# Nanobody mutations at the interface with vacuolar protein sorting-associated protein 28 homolog

The target was vacuolar protein sorting-associated protein 28 homolog.

Target sequence: MNKFRFDCPAAMERIREGRPITIKDDKGNTSKCIADIVSLFITITDRLRLNMKSMDELQPDLKDLYDTMNRLTLLPHDFEGKLKIKEWLDTMSSMRASDELDESQVRQLIFDMESSYNAFNKILHNS

Starting nanobody, with both chains numbered sequentially: QVQLQESGGGLVQAGGSLRLSCAASGSGFFIPRMGWYRQAPGKQRELVAHSYRYRNPIYADSVKGRFTISRDNAKNTVYLQMNSLKPEDTAVYYCNAVFIDILLEIYDYWGQGTQVTVSS

Structure prediction before any mutation:
Amino acid sequence: MNKFRFDCPAAMERIREGRPITIKDDKGNTSKCIADIVSLFITITDRLRLNMKSMDELQPDLKDLYDTMNRLTLLPHDFEGKLKIKEWLDTMSSMRASDELDESQVRQLIFDMESSYNAFNKILHNS
Amino acid sequence: QVQLQESGGGLVQAGGSLRLSCAASGSGFFIPRMGWYRQAPGKQRELVAHSYRYRNPIYADSVKGRFTISRDNAKNTVYLQMNSLKPEDTAVYYCNAVFIDILLEIYDYWGQGTQVTVSS
């Protein structure tokens, strides 16, 4: 009678060039949400600094950022950065796709994106 | 540790084409943005193009319609197809990548640069 042995290969996938576990090897949902949130902060801020300020360039990404933050359970329900983004989405809800933010709105949105990112980063790093 | 390896630079006549490549080596990171910058002698480094993991790329106005950035996420590699090259495209081209490590720290890295020279 041959013994059947169940192999567990999952423990071996962490050993590649001695580097630590990749983000996709984390608990999945949390790491994915964090990666998506950071990507959206970078994308939105890059576009604003390049004077891409129309609703069809900004609103979809701001909505995705807000929705992704809502899925991330480690954020407080009343996280100020998320609430600020919601205020912008409410402001944009009456605008047409080709409408543009004016210069003072662009400056304020850049400031709000940067302050929201800094607050988000502080929560991530348990400070 | 991340390393960026550029290739594909060289000398080309005006109107010609080149394709630049930049591969990020290593593991244990996620790369939300990769891109290309360039610096001509006596000028500031300027953006050429950014490729995002989940969004359409952006281009500097001076290259829009002539250059195309593309990205292979499985290989952590970004490409810059440069068509209709002009003498003013002559510069050192630098790869740049923003990454998130396993500690959720965010960094950016730069390649060593590759020379592109467009003769008239």
């Amino acid at each position: 009678m041959n013994k059947f042995r169940f192999d567990c290969p999952a423990a071996m996938e962490r050993i590649r060039e001695g580097r630590p576990i990749t983000i996709k090897d984390d608990k999945g949902n949390t790491s994915k949400c964090i990666a998506d949130i950071v990507s959206l902060f970078i994308t939105i801020t890059d576009r604003l600094r390049l004077n891409m300020k129309s609703m069809d360039e900004l609103q979809p990404d701001l909505k995705d950022l807000y929705d992704t933050m809502n899925r991330l359970t480690l954020l407080p329900h009343d996280f100020e950065g998320k609430l600020k983004i919601k205020e912008w989405l409410d402001t944009m809800s009456s605008m047409r796709a080709s409408d543009e933010l004016d210069e003072s709105q662009v400056r304020q949105l850049i400031f709000d994106m940067e302050s929201s990112y800094n607050a988000f980063n502080k929560i991530l790093h348990n400070s | 540790q991340v390393q960026l390896q550029e290739s594909g630079g060289g000398l080309v006549q005006a109107g010609g084409s080149l394709r630049l490549s930049c591969a990020a080596s290593g593991s244990g990171f996620f790369i939300p943005r990769m891109g290309w910058y360039r610096q001509a002698p006596g000028k500031q480094r300027e953006l050429v193009a950014h490729s995002y993991r989940y969004r359409n790329p952006i281009y500097a106005d001076s290259v829009k319609g002539r250059f195309t950035i593309s990205r292979d996420n499985a290989k952590n590699t970004v490409y810059l197809q440069m068509n209709s090259l002009k003498p003013e495209d002559t510069a050192v081209y630098y790869c740049n990548a923003v990454f998130i490590d396993i500690l959720l720290e965010i960094y950016d890295y730069w390649g060593q640069g590759t020379q592109v020279t467009v003769s008239s």

All structures and outcomes were computed predictions, and nothing was measured in the laboratory.

## The acidic patch and neighbouring nonpolar surface

Round 1 introduced Arg33→Tyr/Arg55→Glu/Ile102→Phe/Glu105→Gln into the binder. Arg33 had formed a salt bridge with target Asp46, and Arg55 with target Asp61 and Asp64, while Ile102 and Glu105 had touched target Pro20 and His125, respectively. Predicted affinity was lower, so the starting design was retained. In a different pose, Tyr33 offered Asp46 a neutral hydrogen bond and Glu55 sat near the like-charged Asp61, suggesting that this patch favors positive partners.

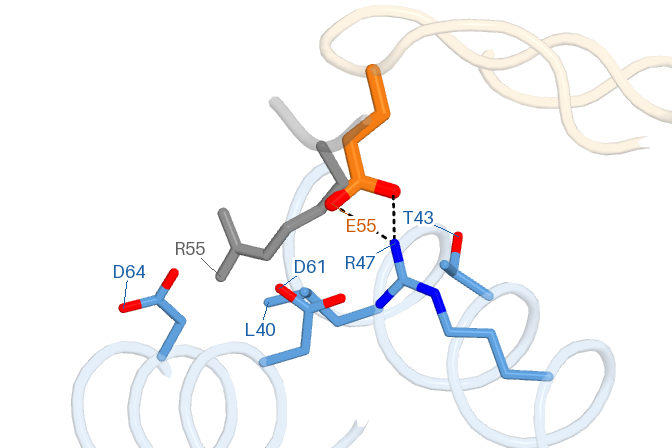
Arg55→Glu near target Asp61 and Asp64, with the old side chain gray, the new one orange and target residues blue. These views use one predicted model apiece and draw its polar contacts as dashes; only those that persist from model to model count as bonds in the text.

Round 2 tested Asn56→Pro/Leu104→Tyr. Asn56 had grazed target Arg47, and Leu104 had made a backbone hydrogen bond to target His125. The modelled interaction got stronger, making this the best design so far. Pro56 gained a backbone hydrogen bond to Arg47. Tyr104 kept its backbone bond, lay against target Ile23, Ser31 and Ile34, and hydrogen-bonded to Ser31. A ring with a polar tip plausibly suited this mixed surface, although either mutation could have contributed.

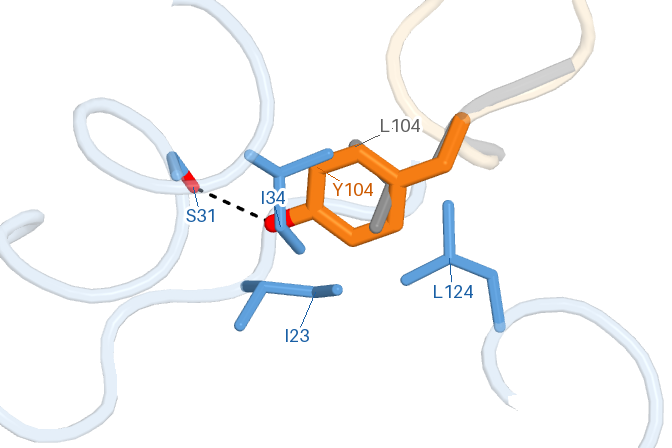
Leu104→Tyr near target Ile23, Ser31 and Ile34, with the old binder laid onto the new pose.

Round 3 combined Phe30→Tyr/Pro32→Leu/Arg53→Leu/Val98→Ile. Phe30 had touched target Ala35, Pro32 target Ser39 and Ile42, and Val98 the same Ile42; Arg53 had no stable partner. Computed binding went up, and all four mutations were carried forward. Leu32 covered target Ala35, Val38 and Ile42, and Ile98 added target Phe6. The larger aliphatic side chains probably fitted this nonpolar surface better, even though binder Arg33 and Ile100 lost contacts there.

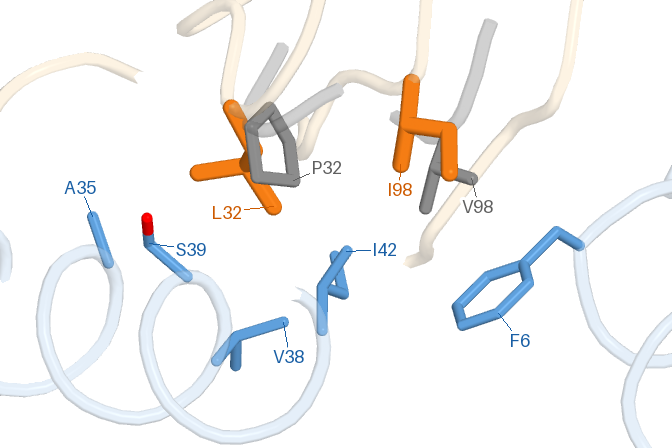
Pro32→Leu/Val98→Ile near target Phe6, Ala35, Val38 and Ile42.

## CDR2 along the target helix, with CDR3 alongside

Round 4 made Tyr30→Phe/Tyr52→Trp/Ile58→Val/Ile106→Val. Tyr30 had touched target Ala35, and Tyr52 had rested on target Thr43 and Asp46, hydrogen-bonding to the latter. Ile58 had met target Arg47, Leu50 and Met52, and Ile106 target Val38 and Tyr117. The set was predicted to be harmful and was dropped. Trp52 kept the hydrogen bond, but binder His50 lost its own to Asp46. Both valines made only marginal contact, so looser packing may have contributed.

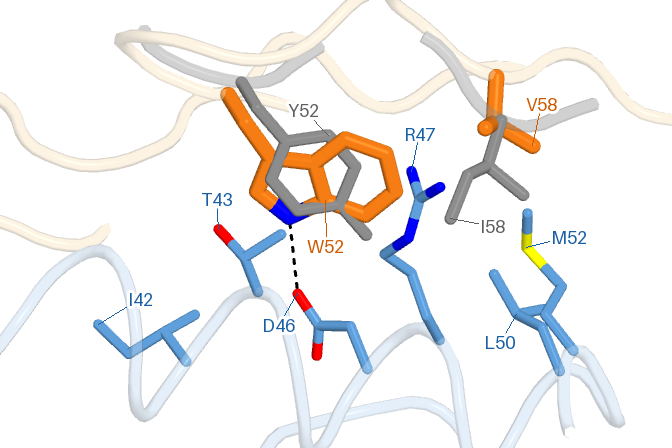
Tyr52→Trp/Ile58→Val near target Thr43, Asp46, Arg47 and Leu50.

In round 5, the mutations were Tyr52→Lys/Ile98→Leu/Glu105→Tyr/Tyr107→Phe. Tyr52 had engaged target Thr43 and Asp46, Ile98 target Phe6 and Ile42, and Tyr107 target Ala10; Glu105 had brushed target Arg16 and His125. Predicted affinity was much lower, and the variant was discarded. The binder could not be placed reliably, leaving no contacts to explain the loss.

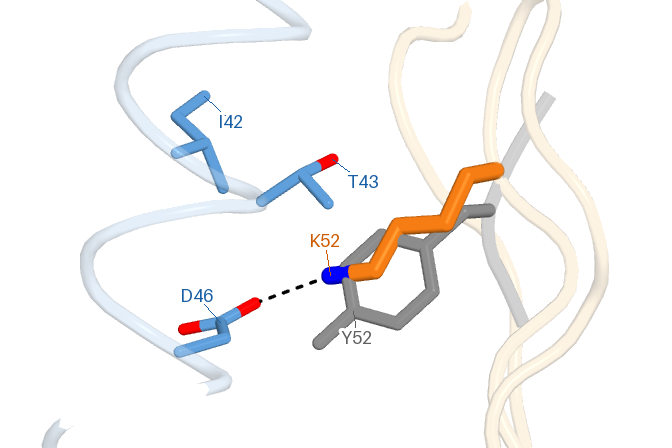
Tyr52→Lys with target Ile42, Thr43 and Asp46.

Round 6 paired Tyr52→Leu/Tyr107→Lys, replacing the ring at target Thr43 and Asp46 and the ring at target Ala10. Computed binding went down sharply, and both tyrosines stayed. Leu52 only skimmed Thr43, Lys107 found no lasting partner, and binder Arg55 and Ile106 lost packing contacts. Leucine cannot supply the side-chain hydrogen bond to Asp46, which was probably part of the cost.

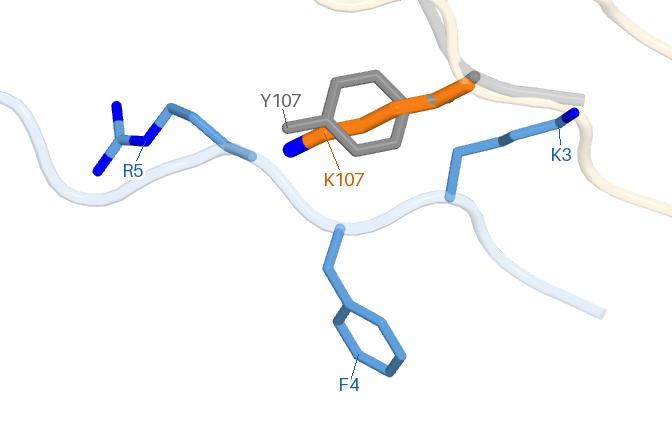
Tyr107→Lys with target Lys3, Phe4 and Arg5, the old binder being laid onto the new pose.

Round 7 examined Tyr52→Ile/Tyr104→Arg. Tyr52 had hydrogen-bonded to target Asp46, while Tyr104 had lain against target Ile23, Ile34 and Leu124. The modelled interaction got far weaker, and the pair was rejected. No trustworthy pose emerged, so a penalty for losing the hydroxyl or for putting charge beside nonpolar residues remained conjecture.

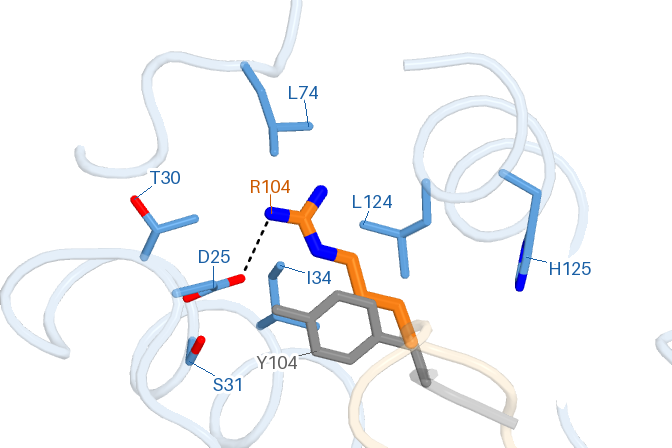
Tyr104→Arg with target Ser31, Ile34, Leu124 and His125.

Round 8 brought Tyr54→Gln/Pro56→Gln/Ile98→Leu/Leu103→Asp. Tyr54 had grazed target Lys32 and Asp36, and Pro56 target Arg47. Ile98 had contacted target Phe6 and Ile42, and Leu103 target Arg14 and His125. The combination was predicted to be harmless but offered no gain and was not adopted. Gln56 and Asp103 made backbone hydrogen bonds to Arg47 and His125, respectively, and Leu98 still met Ile42. Backbone bonds depend little on side-chain identity, which may explain the tolerance.

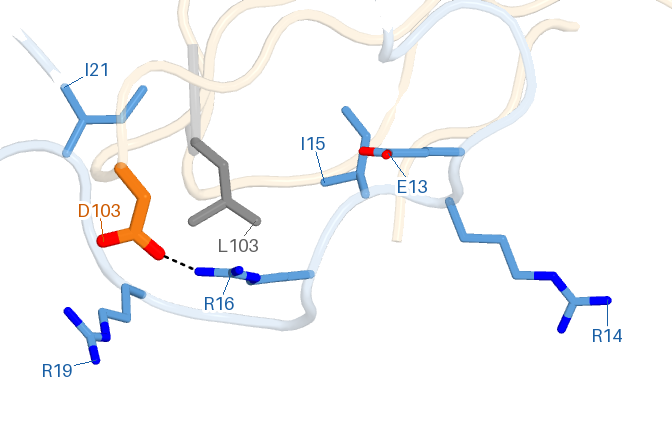
Leu103→Asp near target Arg14, Arg16 and Arg19.

Round 9 applied Tyr54→Phe/Pro56→Leu/Tyr104→Val. The first two residues had lightly touched target Lys32, Asp36 and Arg47, whereas Tyr104 had covered target Ile23, Ile34 and Leu124. Predicted affinity was lower than for the best design so far. Val104 retained the backbone bond to target His125 but reached only Ile23 of that nonpolar group, suggesting that valine was too small.

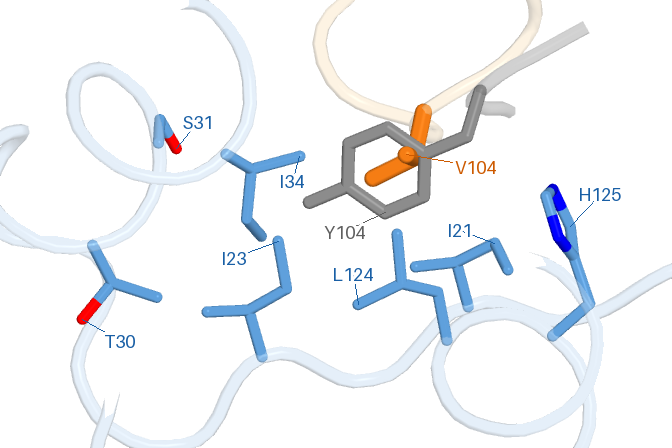
Tyr104→Val near target Ile23, Ile34 and Leu124.

Round 10 tried Tyr52→Trp/Leu103→Lys. Tyr52 had bonded to target Asp46, and Leu103 had touched target Arg14 while making a backbone bond to target His125. The pair was expected to hurt badly and was set aside. Trp52 hydrogen-bonded to target Thr43 instead, and Lys103 lost the backbone bond. Either the bulkier ring or a positive charge near target arginines could have disturbed the fit.

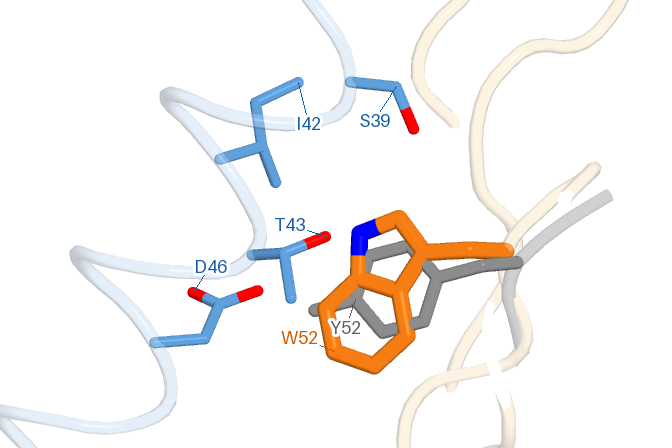
Tyr52→Trp near target Thr43 and Asp46, with the old binder laid onto the new pose.

## CDR3 at the target's N-terminal segment, and the CDR1 salt bridge

Round 11 introduced Ile102→Pro/Ile106→Pro. Ile102 had lacked a consistent contact, and Ile106 had sat against target Val38 and Tyr117. Computed binding went down, so neither proline was kept. Pro102 reached target Ile21, and Pro106 met target Phe4 with a hydrogen bond between backbones. However, binder Tyr104 lost its backbone bond to target His125, perhaps because the prolines reshaped the loop.

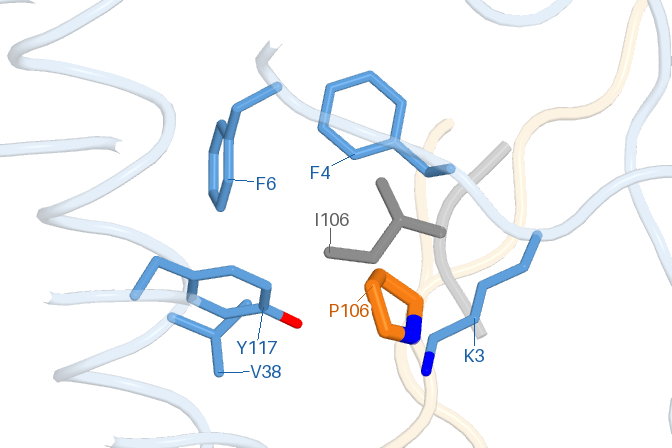
Ile106→Pro near target Phe4, Val38 and Tyr117.

In round 12, Arg33→Ala/Ile102→Trp replaced the salt-bridge partner of target Asp46 and an isoleucine with no regular contact. Predicted affinity was far lower, and the variant was dropped. Ala33 had no stable contact, and binder His50 also lost its hydrogen bond to Asp46. Trp102 spread over target Arg19, Pro20 and Ile21, but this apparently could not offset the losses around the aspartate.

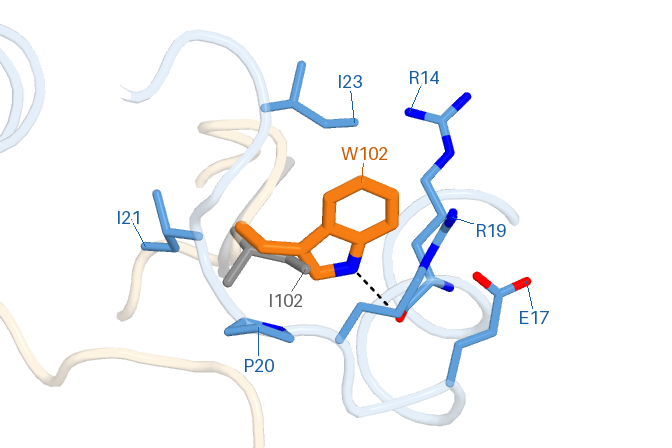
Ile102→Trp near target Arg19, Pro20 and Ile21.

Round 13 tested Arg33→Lys/Leu103→Gly/Glu105→Tyr. Arg33 had paired with target Asp46, Leu103 had engaged target Arg14 and His125, and Glu105 had brushed target Arg16 and His125. The modelled interaction got weaker, leaving the best design so far unchanged. Lys33 preserved the salt bridge and Tyr105 leaned on His125, while Gly103 lost the backbone bond there. That loss or lysine's different geometry may have mattered; the contacts did not settle which.

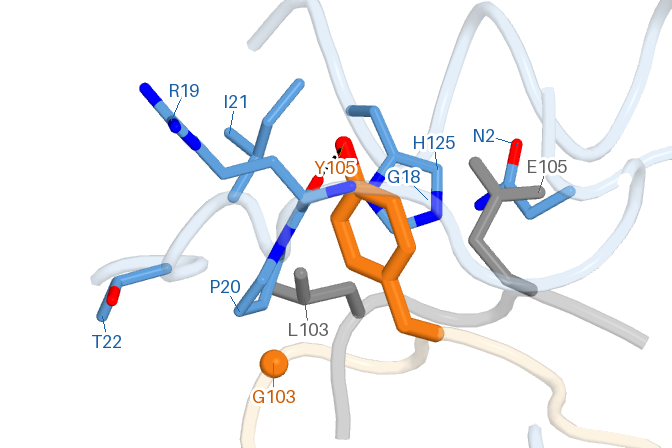
Glu105→Tyr/Leu103→Gly near target Arg19, Pro20 and His125.

Round 14 combined Glu105→Tyr/Ile106→Val. Glu105 had scarcely reached target Arg16 and His125, and Ile106 had contacted target Val38 and Tyr117. Predicted affinity was higher, and both mutations were carried forward. Tyr105 lay against target Ala11, Arg14 and His125 and hydrogen-bonded to Arg14, while Val106 moved to target Phe6. Each mutation had appeared in losing combinations, so the benefit may have depended on their joint repositioning of CDR3.

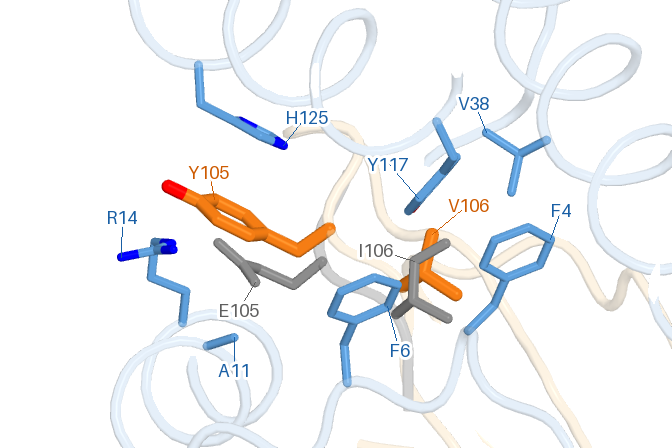
Glu105→Tyr/Ile106→Val near target Phe6, Ala11, Arg14 and His125.

## The target helix from Ser31 to Leu50 and its surroundings

Round 15 made Gly28→Ile/Tyr54→Gly/Ile100→Leu. Gly28 had no stable partner, Tyr54 had grazed target Lys32 and Asp36, and Ile100 had touched target Ala35. The set was predicted to be helpful and became the best design so far. Leu100 still met Ala35, and neither Ile28 nor Gly54 held a contact. The gain may have been indirect: binder Phe29 and Tyr30 settled against target Ser31, which now hydrogen-bonded to Tyr30 instead of binder Tyr104.

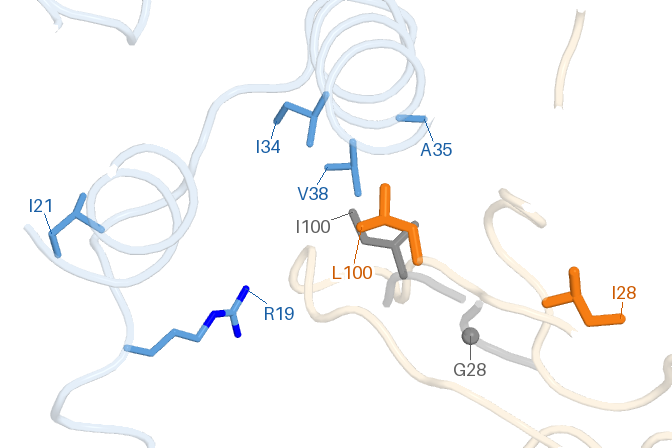
Ile100→Leu/Gly28→Ile with target Ile34, Ala35 and Val38.

Round 16 paired Leu32→Val/Asp108→Leu. Leu32 had spanned target Ala35, Val38 and Ile42, and Asp108 had just reached target Met1. Computed binding went down, and the pair was rejected. Val32 met target Ser39 and Ile42, Leu108 had no persistent contact, and binder Phe29 and Tyr30 left target Ser31. Leucine's extra length at position 32 probably helped seat CDR1.

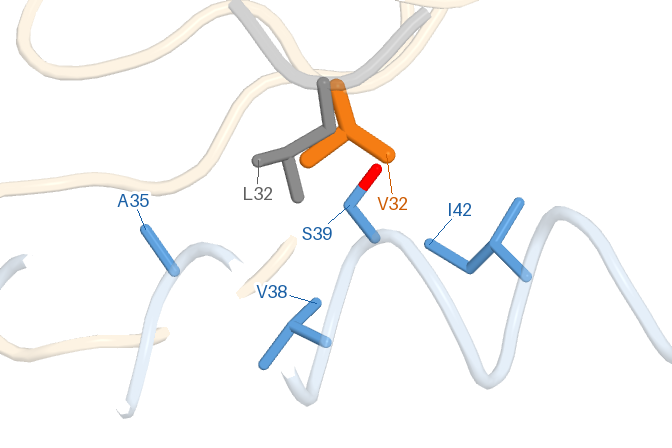
Leu32→Val near target Ala35, Val38, Ser39 and Ile42.

Round 17 examined Ile58→Leu/Leu103→Gly/Tyr107→Asn. Ile58 had contacted target Arg47, Leu50 and Met52, and Tyr107 target Arg5; Leu103 had skimmed target Arg16, Arg19 and His125. Predicted affinity was about the same, and the mutations were not adopted. Leu58 kept the same partners, Gly103 remained marginal and Asn107 lost contact. Leucine seemed an adequate substitute at 58, and the other two side chains seemed dispensable in this setting.

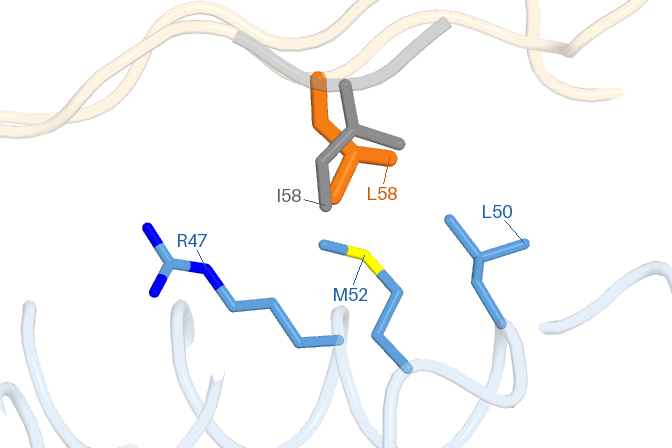
Ile58→Leu near target Arg47, Leu50 and Met52.

Round 18 introduced Arg55→Tyr/Tyr104→Ser. Arg55 had formed salt bridges with target Asp61 and Asp64, and Tyr104 had covered target Ile23, Ser31 and Ile34. The modelled interaction got much weaker, and the variant was discarded. Tyr55 retained packing against target Leu40, Thr43 and Asp61 without the salt bridges, while Ser104 kept only the backbone bond to target His125. Lost charge pairing and lost nonpolar coverage were both plausible causes.

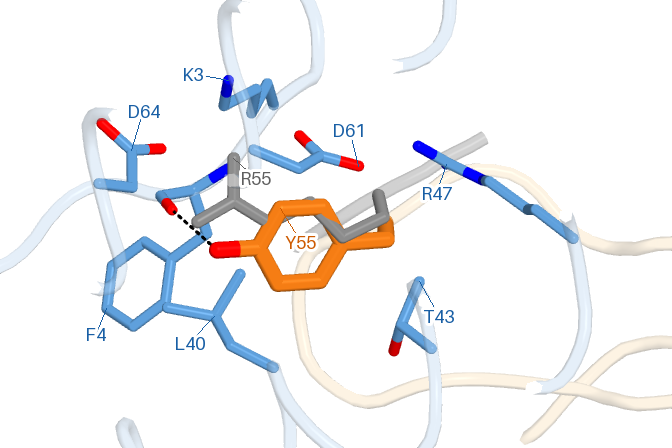
Arg55→Tyr near target Leu40, Thr43, Asp61 and Asp64.

## The whole interface

The best design overall came from round 15 and carried the mutations of rounds 2, 3, 14 and 15. Its predicted affinity was far higher than that of the starting nanobody.

Final sequence: QVQLQESGGGLVQAGGSLRLSCAASGSIFYILRMGWYRQAPGKQRELVAHSYLGRPPIYADSVKGRFTISRDNAKNTVYLQMNSLKPEDTAVYYCNAIFLDILYYVYDYWGQGTQVTVSS

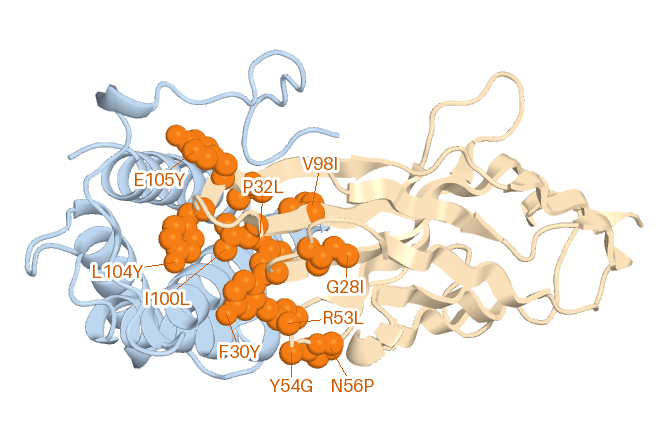
The final complex, with the target pale blue, the binder pale orange and side chains that differ from the start as orange spheres.

Because mutations always came in groups, preferences at single positions were inferred. The predictions favored positive charges and hydrogen-bond donors opposite the target's acidic residues: binder Arg33, His50 and Tyr52 around target Asp46, and binder Arg55 at target Asp61 and Asp64. Every variant that replaced Arg33, Tyr52 or Arg55 had weaker computed binding, even with lysine at 33 or tryptophan at 52.

On the nonpolar surfaces, the predictions favored side chains with enough reach: binder Leu32 over target Ala35, Val38 and Ile42, isoleucine or leucine at binder positions 58 and 98, and binder Tyr104 against target Ile23 and Ile34. Binder Tyr30 at target Ser31, and binder Tyr105 paired with Val106, completed the preferred arrangement. Binder positions 54, 56 and 103 appeared more permissive, though not in every combination.

The predictions argued against an acidic residue at binder position 55, shorter side chains at 32, 58 or 104, paired prolines at 102 and 106, and giving up the polar network around target Asp46 in exchange for new contacts at the edge of the interface.